Interviewer: The target is a HEPN domain-containing protein from Planctomycetota: MSDSQDPTTWMQFATENMLVARMGLENGWLNSCLQNAQQAVEKALKALILSRTPSVKRTHNIRELVQSLAHIGIAAGLTDDECELLDTIYFPSKYPPDSALPYSSPDAAVCGQCLNIAERVLASAEKILAAG

The starting nanobody, numbered sequentially, is: QVQLQESGGGLVQPGGSLRLSCAASGSISSLDIMGWYRQVPGKERELVATILGPSFTGFADSARGRFTISRGNAKNTVYLQMNNLKPEDTAVYYCWSYQSRLSFTDTWGQGTQVTVSS

Predicted starting complex, target first:
Amino acid sequence: MSDSQDPTTWMQFATENMLVARMGLENGWLNSCLQNAQQAVEKALKALILSRTPSVKRTHNIRELVQSLAHIGIAAGLTDDECELLDTIYFPSKYPPDSALPYSSPDAAVCGQCLNIAERVLASAEKILAAG
Amino acid sequence: QVQLQESGGGLVQPGGSLRLSCAASGSISSLDIMGWYRQVPGKERELVATILGPSFTGFADSARGRFTISRGNAKNTVYLQMNNLKPEDTAVYYCWSYQSRLSFTDTWGQGTQVTVSS
């Protein structure tokens, strides 16, 4: 109950996702890497929102969380392209179904890119939270 | 800046055990990931085991079931217990830190040799 409103708890879970993403990349578990990198970013952004507000939406949409942070004066450090990339991991059928070709497997380069994004966002979030 | 110092490597017969230690200088927080990689000459370093906080652990497939990882009471020391060692475990073992405060830059120790030979 109190854990869902504690920024520190959200950062702990984000860091667990970070570890699993890194292990996924190292072991060739590329779907796990992608999903956990997206989850790490999502949780870190929710931690930031909860540091300034009493609650946060139960959304998985990274762009929406970035916009919420901007409205309260916090720069999430994500570009529009980075938000789009991460949102396609969670919402792969976001495009029309007739144009959504199934990707047979993720690319390790894309996984590394997502991991790098997550590394940056979590480090920035921790710095912001420590200063507050 | 964190500095990592490994110890405990050596020569052991197949089926034997070794315990590696890694002492970290500086502050290590509950948000910091630590672990072990190993490297056979001519090959890439490969992940062996990870730990976050007191007990959130992970293992490569080659280590699962034979190795355990733990932290010491002071949080500054990480141990890798390696049991039922095999010749293919022969490698230089590196302590590794993956810290959010350093933007998840990899930090490496100097390595300790483990040799499994009859």
């Amino acid at each position: 109950m109190s854990d869902s409103q504690d920024p520190t708890t959200w950062m702990q879970f984000a860091t667990e996702n970070m570890l699993v993403a890194r292990m996924g990349l190292e072991n060739g578990w590329l779907n796990s890497c992608l999903q956990n990198a997206q989850q790490a970013v999502e949780k870190a952004l929710k931690a930031l929102i909860l540091s300034r507000t009493p609650s946060v939406k139960r959304t998985h949409n990274i762009r929406e969380l970035v916009q919420s942070l901007a409205h309260i004066g916090i720069a999430a450090g994500l570009t529009d392209d980075e938000c789009e990339l991460l949102d396609t991991i969670y919402f792969p059928s976001k495009y029309p179904p007739d144009s959504a070709l199934p990707y047979s497997s993720p690319d390790a380069a894309v996984c590394g890119q997502c991991l790098n994004i997550a590394e940056r966002v979590l480090a920035s979030a921790e710095k912001i939270l420590a200063a507050g | 800046q964190v500095q990592l110092q490994e110890s405990g490597g050596g020569l052991v017969q197949p089926g034997g055990s070794l315990r590696l230690s890694c002492a970290a200088s500086g502050s290590i927080s509950s948000l910091d990931i630590m672990g072990w990689y190993r490297q056979v000459p001519g090959k890439e370093r490969e992940l062996v085991a990870t730990i976050l906080g007191p007990s959130f652990t992970g293992f490569a497939d080659s280590a699962r079931g034979r190795f355990t990882i733990s932290r010491g009471n002071a949080k500054n020391t990480v141990y890798l217990q390696m049991n039922n060692l095999k010749p293919e475990d022969t490698a230089v073992y590196y302590c590794w830190s993956y810290q959010s405060r350093l933007s998840f830059t990899d930090t490496w120790g100097q390595g300790t040799q483990v040799t499994v030979s009859s």

Designer: Every structure and binding outcome here is computed, and none is measured.

Interviewer: What does F56R/S103G do?

Designer: Predicted affinity falls. In CDR2, Phe56 lies against the target's Glu16, Leu19 and Val20. Arginine trades the hydrophobic pair for Phe13 and a salt bridge to Glu16, but the binder shifts, and its framework Tyr37 loses hydrogen bonds to the target's Arg22 and Glu26. Those losses may outweigh the new charge pair. Position 103, in CDR3, only grazes the target with either residue.

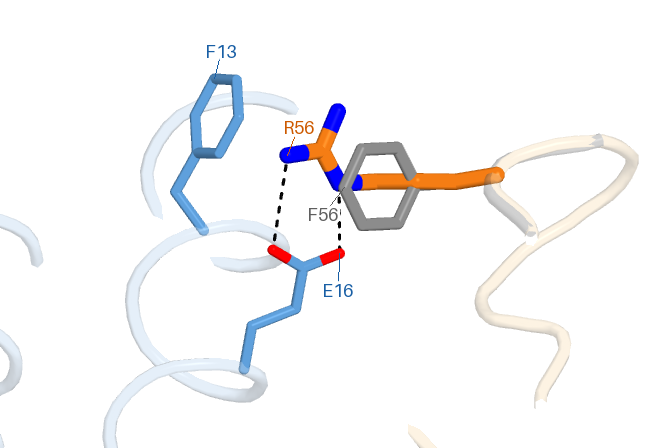
F56R near target Phe13 and Glu16, with the old binder overlaid on the new pose, the old side chain gray, the new one orange and target residues blue. In every panel, a dashed line is a polar contact in that particular model; only those that persist from model to model count as bonds in the text.

Interviewer: And F56G/F59W?

Designer: The modelled interaction gets weaker. Glycine has no side chain to cover the target's Leu19 and Val20, and Trp59 loses even the faint touch Phe59 has with the target's Met23 and Trp29. Losing that nonpolar cover plausibly contributes.

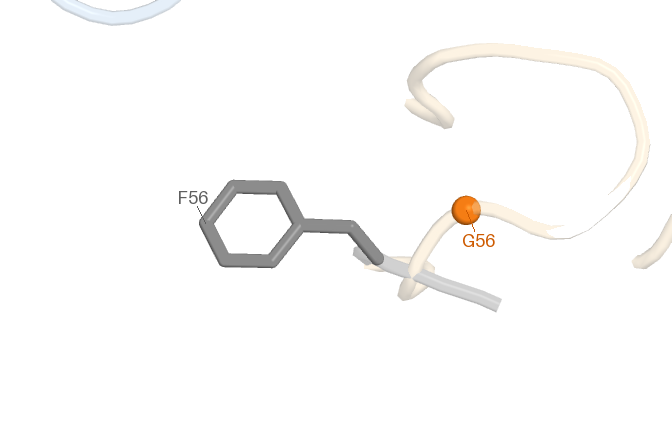
F56G, with the old binder overlaid on the new pose and no target residue close enough to draw.

Interviewer: How about S100D/F104Y, both in CDR3?

Designer: Predicted affinity falls sharply, and the mutant has no reliable placement. In the parent sequence, Ser100 hydrogen-bonds to the target's Glu126, while Phe104 rests against its Met18, Glu119 and Leu122. Aspartate could repel Glu126, and tyrosine adds a hydroxyl to a largely greasy patch. Either could be responsible.

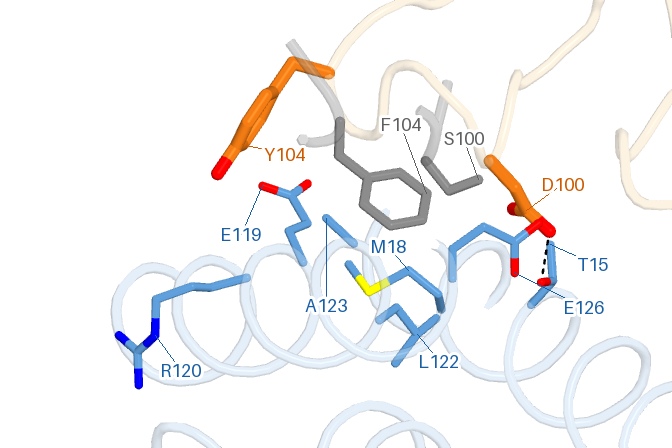
S100D/F104Y, with target residues including Met18, Glu119, Leu122 and Glu126.

Interviewer: What happens with F59L/F104E?

Designer: The modelled interface deteriorates badly, leaving the binding position uncertain. Phe59 is peripheral, so I suspect position 104 more: glutamate replaces a hydrophobic ring and would bring negative charge beside the target's Glu119.

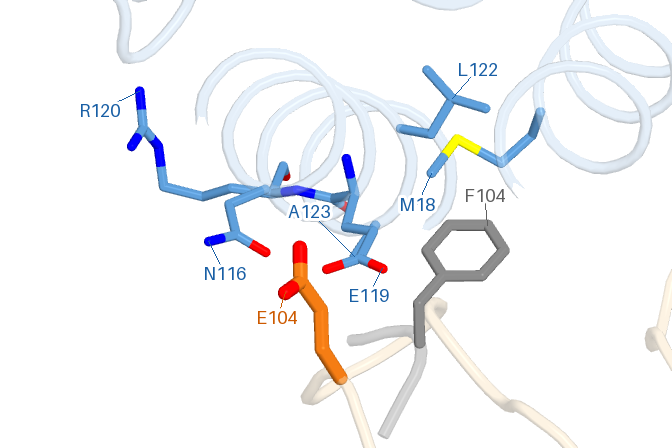
F104E overlaid on the earlier pose, near target Met18, Glu119 and Leu122.

Interviewer: And a positive charge there, in T50H/F104R?

Designer: The modelled interaction becomes much weaker, with no dependable pose. Arginine might pair with the target's Glu119, but seems a poor substitute for a ring against Met18 and Leu122. In CDR2, histidine could also crowd the spot where the smaller Thr50 meets the target's Leu19.

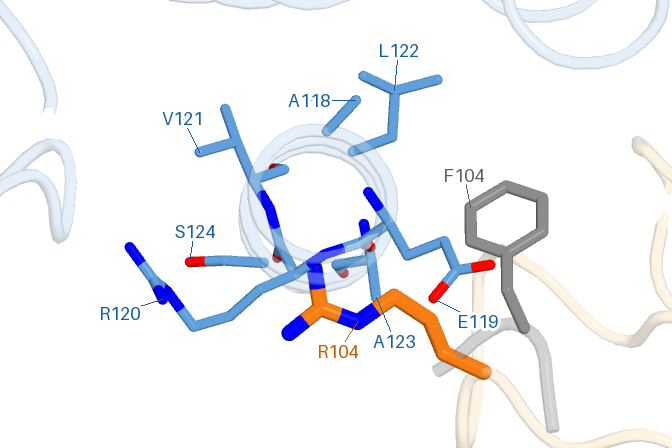
F104R overlaid on the earlier pose, near target Glu119, Leu122 and Ala123.

Interviewer: What about G58F/W96D/R101H?

Designer: Predicted affinity falls steeply, and the binder's placement is unresolved. In CDR3, the mutant gives up Trp96's ring against the target's Arg22 and the arginine that pairs with its Glu126. Phe58 also adds bulk in CDR2, where glycine just skims the target's Met23. These effects can't be separated.

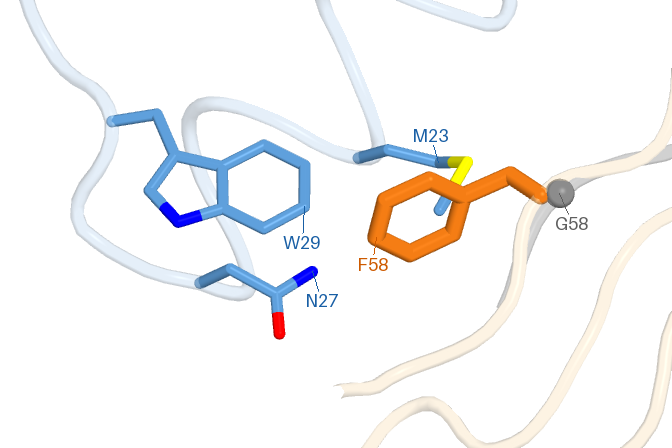
G58F overlaid on the earlier pose, near target Met23, Asn27 and Trp29.

Interviewer: How does R101K/F104W fare?

Designer: The modelled interface improves, and this becomes the parent sequence. Trp104 keeps phenylalanine's contacts with the target's Met18, Glu119 and Leu122, so that patch appears to accept a larger ring. Lys101 has no lasting contact, and both the salt bridge and Ser100's hydrogen bond to the target's Glu126 disappear. Those bonds seem dispensable, but the contacts don't explain the gain.

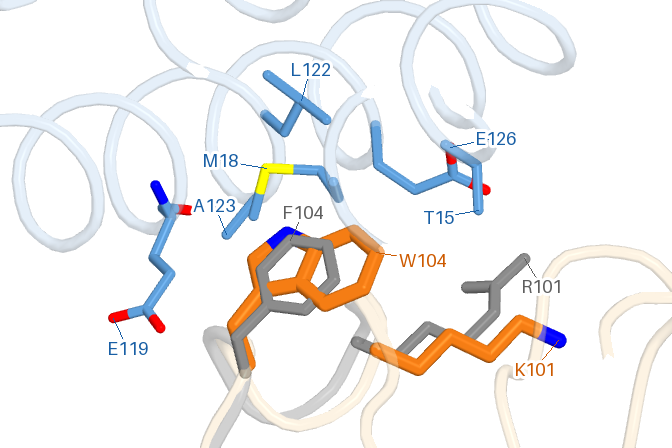
R101K/F104W, with target residues including Met18, Glu119, Leu122 and Glu126.

Interviewer: From that parent, what does P54D/F56R/W104F do?

Designer: Predicted affinity rises, so all three substitutions carry forward. The binder shifts, and the restored Phe104 reaches the target's Thr15 as well as Met18, Glu119 and Leu122. In CDR1, Ile33 leaves the target's Thr15 and gains Arg22 and Met23, while Leu31 moves from its Gln12 to Glu16. Binder Tyr37 loses its hydrogen bond to the target's Arg22.

Position 54, in CDR2, makes no steady contact before or after. Arg56 gives up phenylalanine's contacts with the target's Glu16 and Leu19 and only brushes Val20 and Met23. F56R also appears in the first, weaker mutant, so its effect may depend on context. The new seating could explain the gain, but no single substitution can take credit.

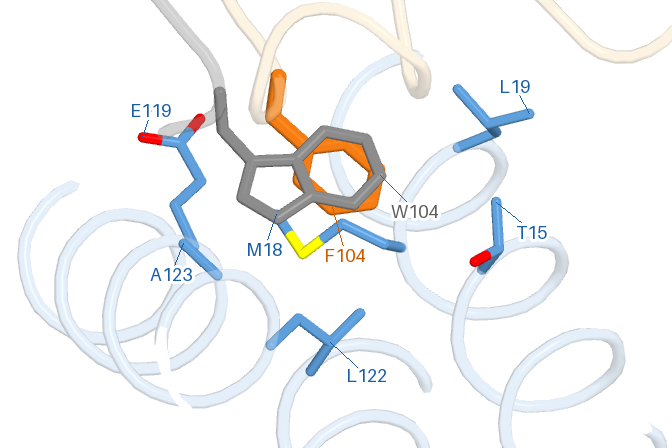
W104F, with target residues including Thr15, Met18, Glu119 and Leu122.

Interviewer: What comes of L52F/G58E/D106G?

Designer: The modelled interaction gets far weaker, and no convincing pose emerges. Glycine removes the salt bridge between CDR3's Asp106 and the target's Arg22. In CDR2, Leu52 fits against the target's Leu19 and Met23, where a rigid ring may be too bulky, and Glu58 would add size and charge near its Met23 and Trp29.

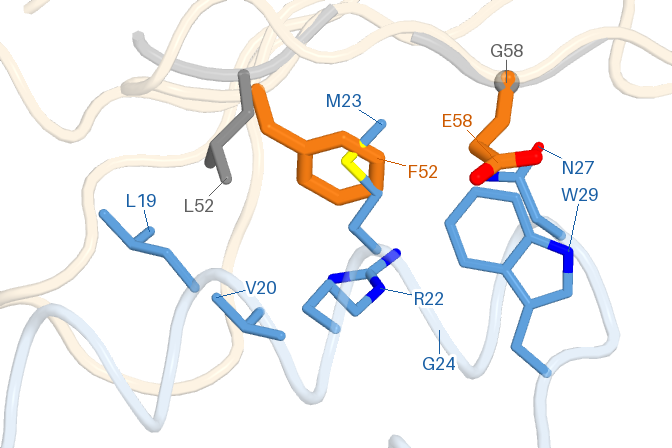
L52F/G58E overlaid on the earlier pose, near target Leu19, Met23, Asn27 and Trp29.

Interviewer: And S30R/R56S/K101R?

Designer: There is a large fall in predicted affinity, with no trustworthy placement. The contacts offer little explanation: Ser30 in CDR1 and Lys101 have no steady target partner, and Arg56 is marginal. Arg101 is also present in the starting design, which does have a defined pose.

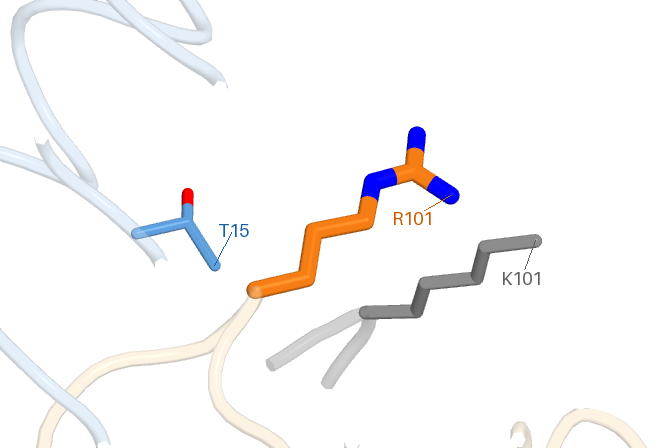
K101R overlaid on the earlier pose, with target Thr15.

Interviewer: What about Y98R/K101F/F104L?

Designer: The modelled interface deteriorates severely, and the pose is in doubt. In CDR3, Tyr98 lies against the target's Leu19, Arg22 and Glu119 and hydrogen-bonds to Glu119. Arginine would remove that ring and put like charge near Arg22. Leucine keeps position 104 hydrophobic but may cover less of its patch, while Phe101 replaces a residue with no stable contact.

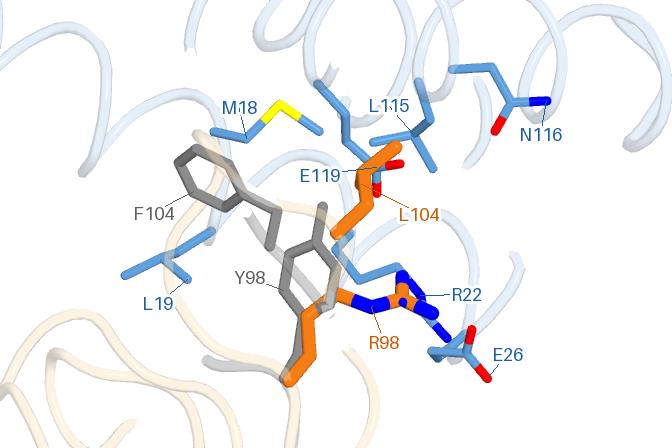
Y98R/F104L overlaid on the earlier pose, near target Met18, Leu19, Arg22 and Glu119.

Interviewer: How does R56N/Y98N/F104P compare?

Designer: It too makes the modelled interaction much weaker, without a settled pose. Asn98 can form hydrogen bonds but lacks tyrosine's reach and flat face, and Pro104 both removes an aromatic ring and constrains the backbone. Those changes seem likelier causes than replacing the lightly engaged Arg56.

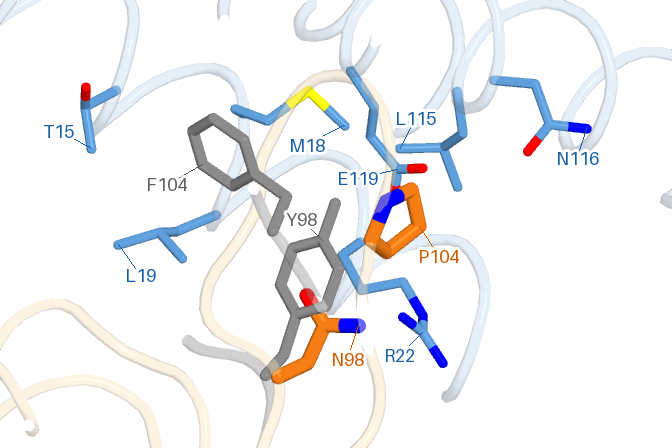
Y98N/F104P overlaid on the earlier pose, near target Thr15, Met18, Arg22 and Glu119.

Interviewer: And D32G/Y98R/S103R?

Designer: Predicted affinity falls a long way, and the placement is unreliable. Phe104 stays this time, which strengthens the suspicion that Tyr98 matters in its own right. Asp32 in CDR1 and Ser103 only skim the target's Leu19 and Ala123, respectively, though their replacements could still disturb the loops.

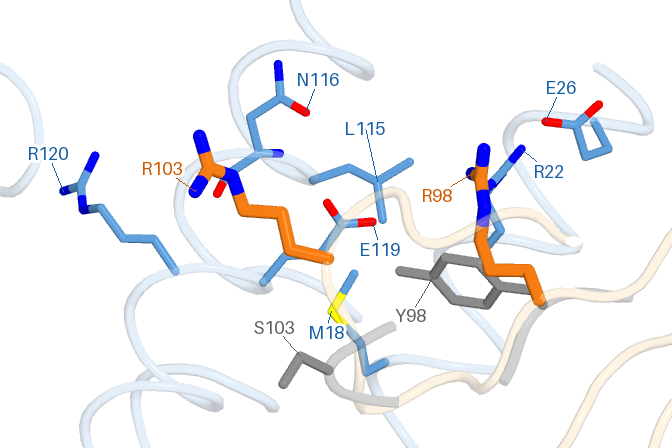
Y98R/S103R overlaid on the earlier pose, near target Arg22, Glu119 and Arg120.

Interviewer: What does L31Y/D32T/S103V do?

Designer: The modelled interface deteriorates greatly, with no clear binding position. Of these residues, only Leu31 makes a substantial contact, against the target's Glu16. Tyrosine may be too large there, and the branched threonine and valine could alter loop shape.

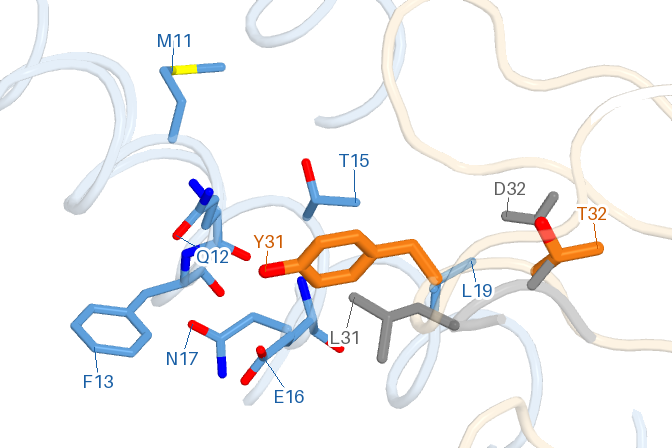
L31Y/D32T overlaid on the earlier pose, near target Gln12, Glu16 and Leu19.

Interviewer: And L31V/T57L?

Designer: Again the modelled interaction is far weaker and the pose uncertain. The shorter valine may not reach the target's Glu16, while leucine replaces a small polar CDR2 residue at the edge of its Met23 and Trp29. Such modest contacts don't fully explain so large a loss.

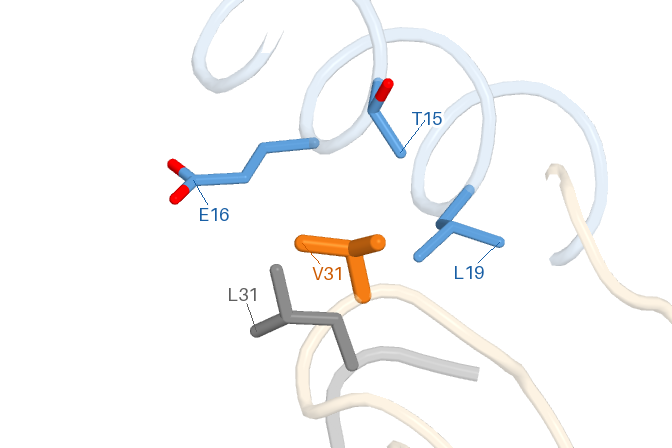
L31V overlaid on the earlier pose, near target Thr15, Glu16 and Leu19.

Interviewer: Which design comes out best overall?

Designer: The one carrying P54D/F56R/R101K relative to the start, with position 104 back to phenylalanine. Its predicted affinity is far higher than the starting design's, and its interface is modelled with confidence.

Its sequence is: QVQLQESGGGLVQPGGSLRLSCAASGSISSLDIMGWYRQVPGKERELVATILGDSRTGFADSARGRFTISRGNAKNTVYLQMNNLKPEDTAVYYCWSYQSKLSFTDTWGQGTQVTVSS

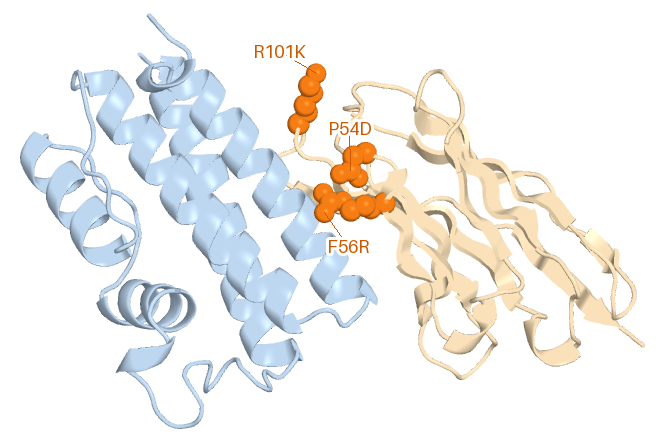
The final complex, with the target pale blue, the binder pale orange and side chains that differ from the start as orange spheres.

Interviewer: What does this target want from a binder?

Designer: The predictions favor nonpolar cover along a mostly helical surface, supported by polar bonds. In CDR3, that means phenylalanine or tryptophan at 104 against the target's Met18 and Leu122, tyrosine at 98 bonding to its Glu119, and Trp96 and the acidic Asp106 engaging its Arg22.

The binder's aliphatic Ile33 and Leu52 cover the target's Leu19 and Met23, and its Leu31 meets Glu16. Binder Tyr37 hydrogen-bonds to the target's Glu26, while Thr50 and the backbone of Phe59 bond to its Asn27, with binder Leu47 alongside. Bonds to the target's Glu126 appear optional.

The predictions argue against charge or proline at binder position 104, replacing Tyr98, resizing Leu31, adding bulk at 58, and removing the partners of the target's Arg22. Each of these comes with other substitutions, so they are warnings about combinations, and the blame at any single position remains an inference.